Researcher: The target is a bacterial nuclear transport factor 2 family protein: MTEDEARSFAADWIEAWNSHDLDRIMTHYAEDLVLVSPIAAQLLNDPAGIVRGKDSLREYFQKGLNAFPQLRFDLIEVMRGLSSIVLYYKNQKGTKSGEFMELNPQRKITRVVANYSA

The starting nanobody, numbered sequentially along its chain, is: DVQLQASGGGSVQAGGSLRLSCVASQNILSFHYMGWYRQVPGSQRERVALILKLIIDYAGSVEGRFTISRDNAKNSIYLQMNNLKPEDSAVYYCRAKGRNAYWGQGTQVTVSS

Backbone model:
């Protein structure tokens, strides 16, 4: 993935979330994705905080959008790996997130590890 | 006002193919995405395939059998449906989403076993 492709992917991801359009958000994810997040642990009342598969992810994201109707992200930086990226962004309350994403050759997210500032 | 004209539905036997077309009344590059949804009576419309600038996304039940494509010069998207199954029978709707969402009138697909 080139630098321009990584920035375009990140911009589309941010715009999808800021539109609160769940169909658009879900286009970024593979059918067999795995997400791990402290927010998932809280919202799903499951200390492992693991979400597997696109259907479960959609339900989790819907709960997030319902819980945070003012949710809005501002991109700070995109960092590239070989087949992965890290999105560094802040939310509407100033909380910063570092989100690791593995991508397949079709540029669908296969794994997410979400990290948040204090 | 955006108008979407869907066509290409019909009746086929299982294993057959159909090709749906959707023509938009404006430049389709102005939308965030376009795509196809389908609905059987008594159910909500379900996503079949979406096409964005850099991403194509399919419902798992149709992946490998259906192909969405775009012709920017004709302001059109298409859905090639191969190896059709009776469970693919539905009214198929074209959707375009920018600032607002727009729907076509739908085209019936009927697959007999």
């Amino acid at each position: 993935m080139t630098e321009d492709e990584a920035r375009s992917f990140a911009a589309d991801w941010i715009e999808a979330w800021n539109s609160h359009d769940l169909d658009r958000i879900m286009t970024h994810y593979a059918e067999d994705l795995v997400l791990v997040s402290p927010i998932a642990a809280q919202l799903l009342n499951d200390p492992a905080g693991i979400v597997r598969g696109k259907d479960s992810l959609r339900e989790y994201f819907q709960k997030g959008l319902n819980a945070f109707p003012q949710l809005r992200f501002d991109l700070i930086e995109v960092m590239r790996g070989l087949s992965s990226i890290v999105l560094y962004y802040k939310n509407q309350k100033g909380t910063k997130s570092g989100e690791f994403m593995e991508l397949n050759p079709q540029r669908k997210i296969t794994r997410v590890v979400a990290n948040y500032s204090a | 006002d955006v108008q979407l004209q869907a066509s290409g539905g019909g009746s086929v036997q299982a294993g057959g193919s159909l090709r749906l077309s959707c023509v938009a009344s404006q430049n389709i590059l102005s939308f965030h995405y376009m795509g196809w949804y389908r609905q059987v009576p008594g159910s909500q419309r379900e996503r079949v395939a979406l096409i964005l600038k850099l991403i194509i996304d399919y419902a798992g039940s149709v992946e490998g059998r259906f192909t969405i494509s775009r012709d920017n010069a004709k302001n059109s998207i298409y859905l090639q449906m191969n190896n059709l199954k009776p469970e693919d029978s539905a009214v198929y709707y074209c959707r375009a989403k920018g600032r607002n969402a727009y729907w076509g009138q739908g085209t019936q697909v009927t697959v007999s076993s």

Modeller: All structures and effects on binding here are computed predictions, not measurements.

Researcher: The first trial makes S30T/I55L in the nanobody. What happens?

Modeller: The variant is expected to be a stronger binder, and it becomes the template, the design that later changes build on. In CDR2, Ile55 rests against the target's Thr27, His28 and Lys108, while Leu55 trades Thr27 for Arg107. Position 30, in CDR1, makes no lasting contact either way. Leucine's shape may suit this patch better, but the two changes arrive together, so neither can take the credit.

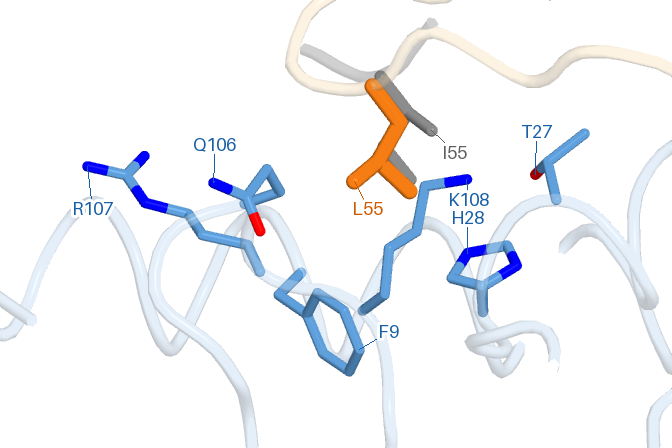
I55L beside the target's Thr27, His28, Arg107 and Lys108, with the old side chain gray, the new one orange and target residues blue. In every panel, a dashed line is a polar contact in that particular model; the text follows the consensus of the predictions, so the two can differ.

Researcher: What about H32Y/Y33Q in CDR1?

Modeller: That is expected to be a much weaker binder, with no reliable placement on the target. In the template, His32 hydrogen-bonds to the target's Arg24, while Tyr33 hydrogen-bonds to Asp21 and lies against both residues. Glutamine lacks that broad ring, which may matter, though either change could be responsible.

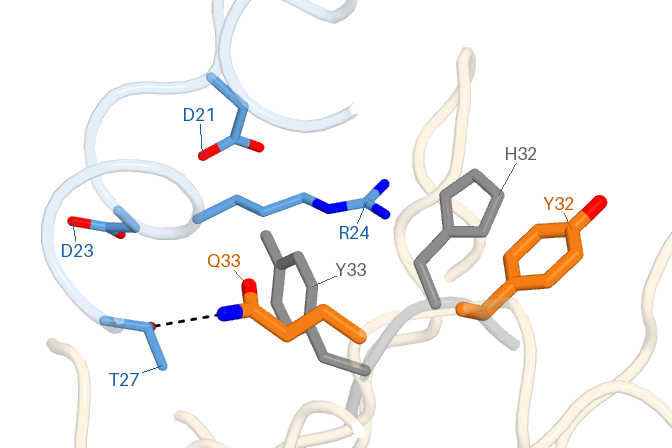
H32Y/Y33Q near the target's Asp21, Asp23, Arg24 and Thr27.

Researcher: And Y33R/L55R, with an arginine in both CDR1 and CDR2?

Modeller: A far weaker binder is expected, and its position is uncertain. Tyr33 sits against the target's Arg24 and Leu55 against Arg107 and Lys108, so both changes put positive charge near positive charge. Repulsion is plausible, but I can't separate their effects.

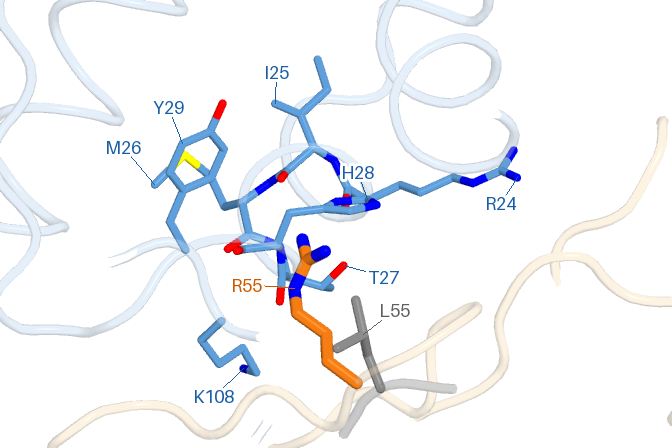
L55R laid onto the earlier design's pose, near the target's Thr27, His28 and Lys108.

Researcher: How does L50K in CDR2 fare?

Modeller: It is expected to bind much more weakly, and no dependable arrangement emerges. Leu50 lies against the target's Asp23 and Thr27. Lysine might seem a good partner for Asp23, but the binder's Arg95 already forms a salt bridge there, and Tyr37 a hydrogen bond. A partly buried extra charge probably costs more than it returns.

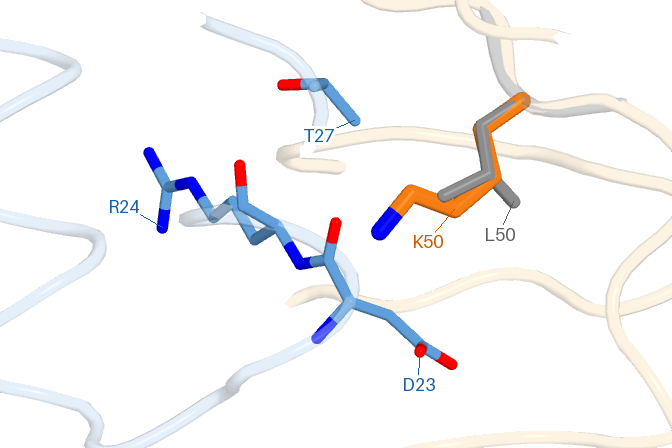
L50K laid onto the earlier design's pose, near the target's Asp23, Arg24 and Thr27.

Researcher: What does L52F do in the same loop?

Modeller: It gives what is expected to be a much weaker binder. Leu52 touches the target's helical Thr27, whereas with phenylalanine the complex can't be placed with confidence. I infer that there is too little room for a rigid ring.

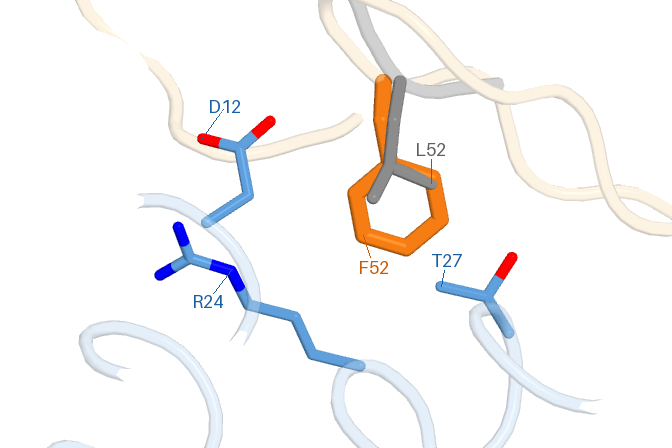
L52F near the target's Asp12, Arg24 and Thr27.

Researcher: What about I56Y/Y58P, further along CDR2?

Modeller: Again the expectation is a far weaker binder, without a trustworthy docking position. The backbone of Ile56 hydrogen-bonds to Lys108 on a target strand, and Tyr58 only grazes Glu31. Proline could distort this stretch, or the new tyrosine could crowd it; the pair doesn't tell us which.

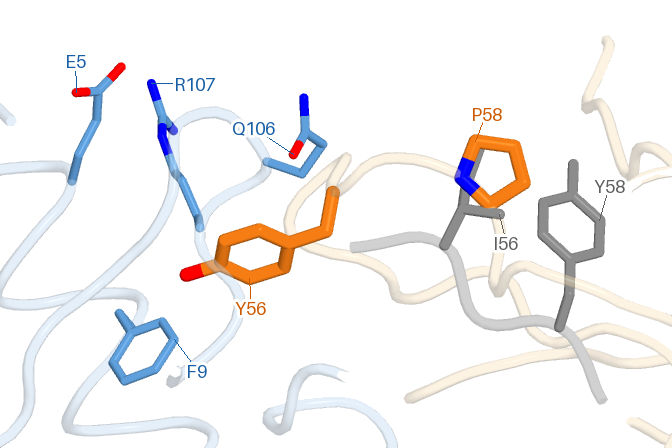
I56Y/Y58P laid onto the earlier design's pose, near the target's Glu5, Phe9, Gln106 and Arg107.

Researcher: What if L52G removes the side chain at 52?

Modeller: This one is expected to be a stronger binder. Position 52 loses its contact with the target's Thr27, but the binder's Leu54 now reaches Asp12 on a target helix. Glycine's small size and flexibility may let CDR2 settle closer, which also fits the poor result with phenylalanine. Gly52 joins the template.

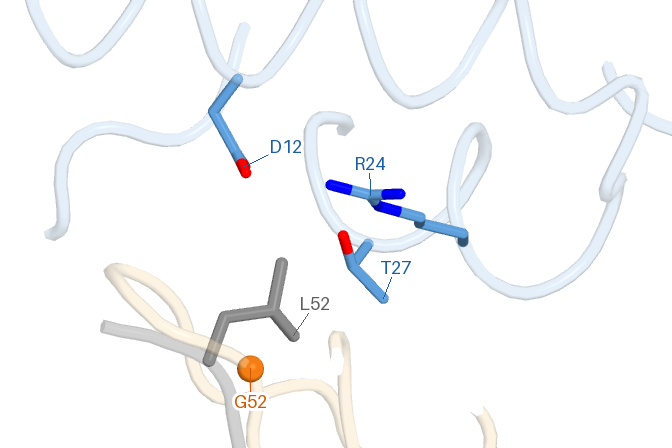
L52G with the target's Asp12, Arg24 and Thr27.

Researcher: How about D57T in CDR2?

Modeller: Expect a much weaker binder, with no convincing fit to the target. Asp57 lies against the target's Thr27 and forms salt bridges with Lys54 and Lys108. Threonine is neutral and can't replace that charge pairing, which probably anchors the loop.

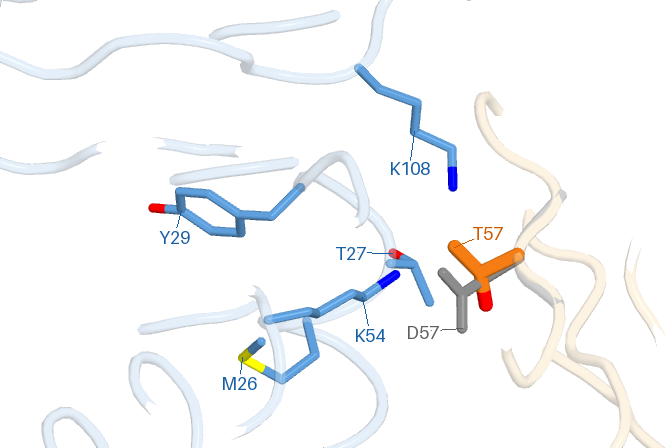
D57T laid onto the earlier design's pose, near the target's Thr27, Lys54 and Lys108.

Researcher: And I56D, next door?

Modeller: The variant is expected to be a weaker binder. Asp56 keeps the backbone hydrogen bond to the target's Lys108 and gains no salt bridge, so the contacts don't explain the decline. Isoleucine may simply support the local backbone shape better.

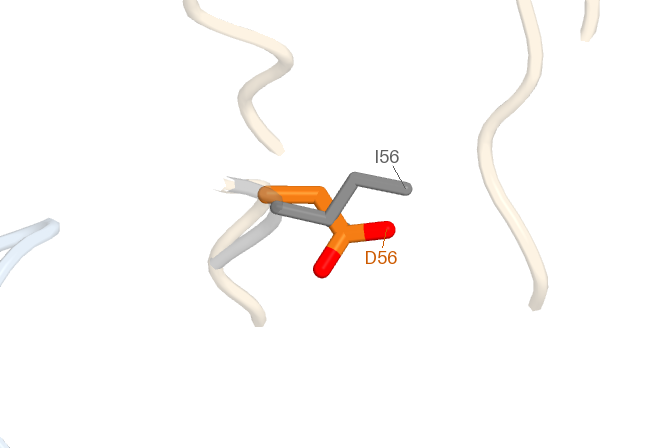
I56D, with no target residue close enough to be drawn.

Researcher: Back in CDR1, what comes of H32W?

Modeller: With tryptophan, the design is expected to be a stronger binder. The hydrogen bond from His32 to the target's Arg24 goes, but the larger ring covers Ser19 and Asp21 as well as Arg24. Salt bridges also appear from the binder's Lys53 to Glu15, and from Lys97 in CDR3 to Asp21. The broader contact and new charge pairs seem to outweigh the lost bond. The template now carries Trp32.

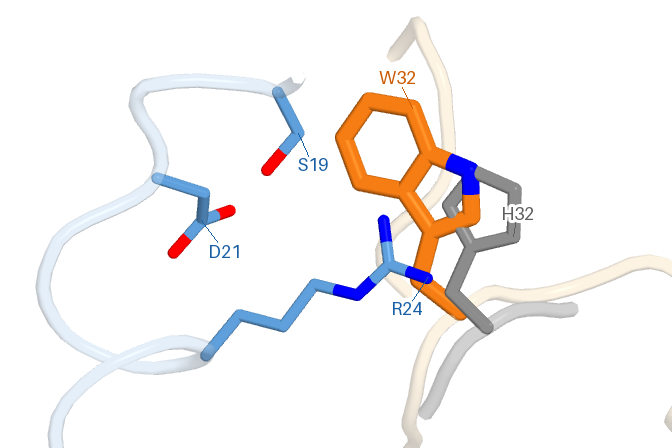
H32W with the target's Ser19, Asp21 and Arg24.

Researcher: What does L55V do in CDR2?

Modeller: A much weaker binder is expected. In the current template, Leu55 reaches the target's His28 and Arg107, while the shorter valine touches only Thr27. The binder's framework Arg47 also ends up near the target's Lys54, a like charge. Position 55 appears to need leucine's reach.

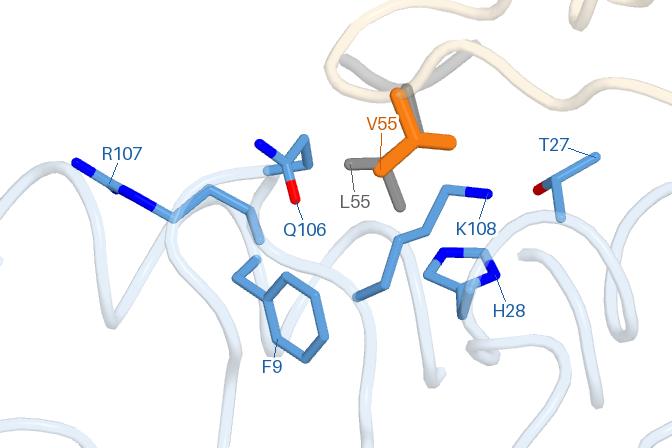
L55V near the target's Thr27, His28, Arg107 and Lys108.

Researcher: And D57Q/K97Y, across CDR2 and CDR3?

Modeller: That pair is expected to make a far weaker binder, whose placement is unresolved. It removes the charges that link Asp57 to the target's Lys54 and Lys108, and Lys97 to Asp21. Losing Asp57 could be enough, judging by D57T, but the share due to K97Y is unknown.

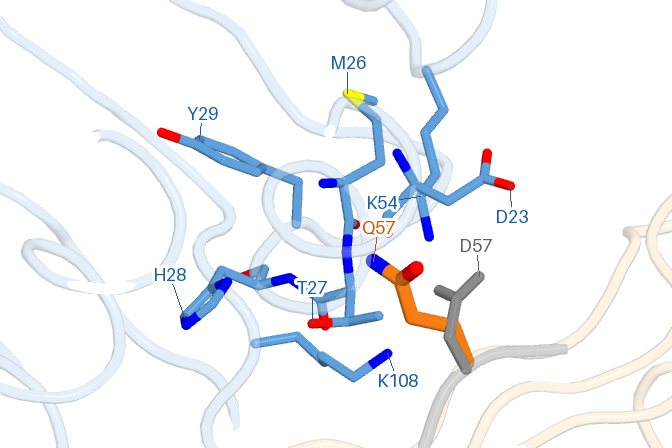
D57Q laid onto the earlier design's pose, near the target's Thr27, Lys54 and Lys108.

Researcher: What about A101S in CDR3?

Modeller: It is expected to bind about as well as the template, which stays as it is. Neither alanine nor serine holds a contact with the target. The binder's Arg47 comes near the target's Lys54 here too, so that approach alone is unlikely to explain the L55V result.

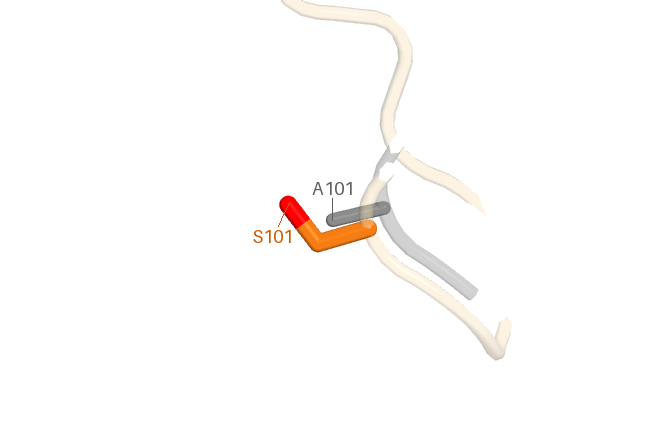
A101S, with no target residue near enough to be shown.

Researcher: How does L54F in CDR2 turn out?

Modeller: This is expected to be a weaker binder. Like leucine, phenylalanine rests against Ser8 and Asp12 on the target helix, and an unfavorable approach between the binder's Lys53 and the target's Arg24 even disappears. The contacts leave the outcome unexplained, though a flat ring may fit this polar surface less well.

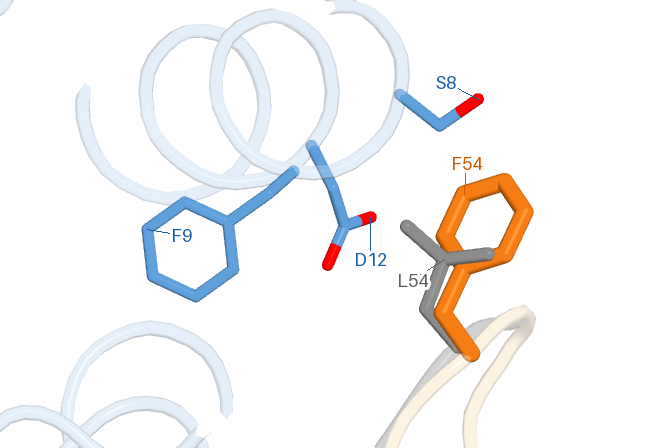
L54F beside the target's Ser8, Phe9 and Asp12.

Researcher: What happens with I56P?

Modeller: Proline is expected to yield a much weaker binder, with no well-defined complex. Ile56 meets the target's Lys108 through a backbone hydrogen bond. Proline lacks an amide hydrogen and restricts backbone angles, so it probably disturbs that geometry and perhaps the neighboring Leu55 and Asp57.

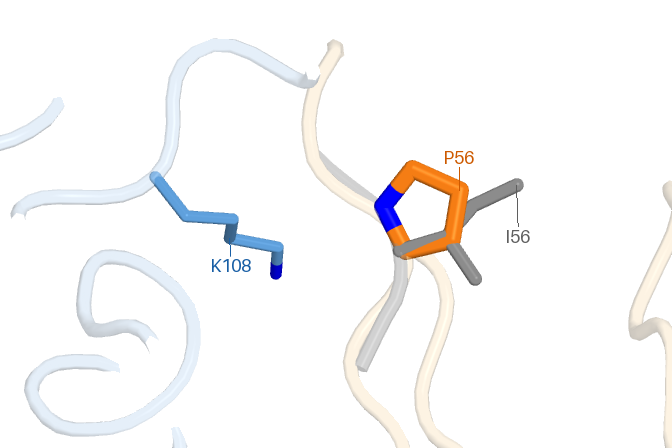
I56P beside the target's Lys108.

Researcher: And Y33M in CDR1?

Modeller: A far weaker binder is expected, and its orientation on the target is unclear. Methionine has neither a hydroxyl for hydrogen bonding to the target's Asp21 nor a ring to lay against Arg24. This change isolates position 33, and suggests that losing tyrosine could also account for the earlier results with Y33Q and Y33R.

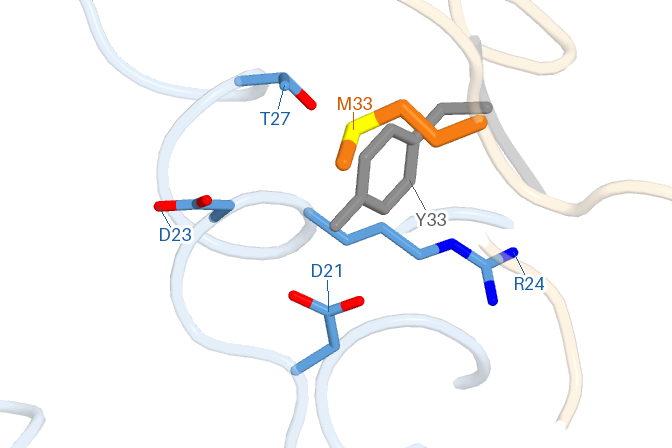
Y33M near the target's Asp21, Asp23, Arg24 and Thr27.

Researcher: Which design comes out best overall?

Modeller: The template carrying S30T/H32W/L52G/I55L, which is expected to be a much stronger binder than the start and has a confidently predicted interface. Its sequence is: DVQLQASGGGSVQAGGSLRLSCVASQNILTFWYMGWYRQVPGSQRERVALIGKLLIDYAGSVEGRFTISRDNAKNSIYLQMNNLKPEDSAVYYCRAKGRNAYWGQGTQVTVSS

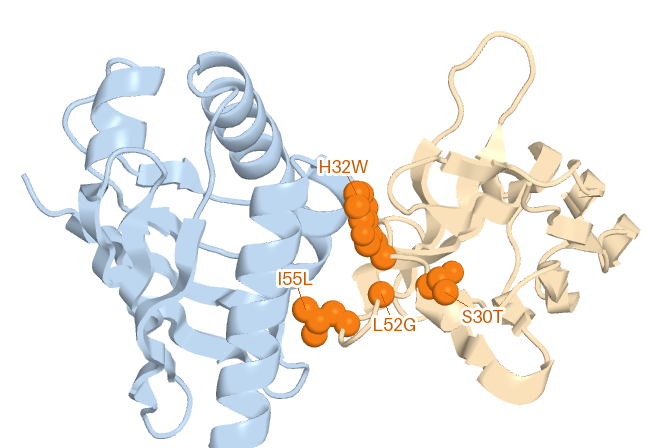
The whole final complex, with the target pale blue, the binder pale orange and side chains that differ from the start as orange spheres.

Researcher: So what does this target want from a binder?

Modeller: The predictions favor aromatic residues in CDR1 over the target's Ser19, Asp21 and Arg24: a broad tryptophan at 32 and a hydrogen-bonding tyrosine at 33. In CDR2 they favor leucine at 50 against Asp23 and Thr27, at 54 against Ser8 and Asp12, and at 55 against His28 and Arg107. Glycine suits 52, and isoleucine at 56 keeps a backbone bond to Lys108.

They also favor matched charges, most clearly the binder's Asp57 with the target's Lys54 and Lys108. The binder's Lys53 pairs with Glu15, Lys97 with Asp21, and Arg95 with Asp23, which Tyr37 also hydrogen-bonds, though none of these binder residues is changed alone.

The predictions argue against replacing Tyr33, neutralizing Asp57, putting lysine at 50 or phenylalanine at 52 or 54, shortening Leu55, and placing proline or aspartate at 56.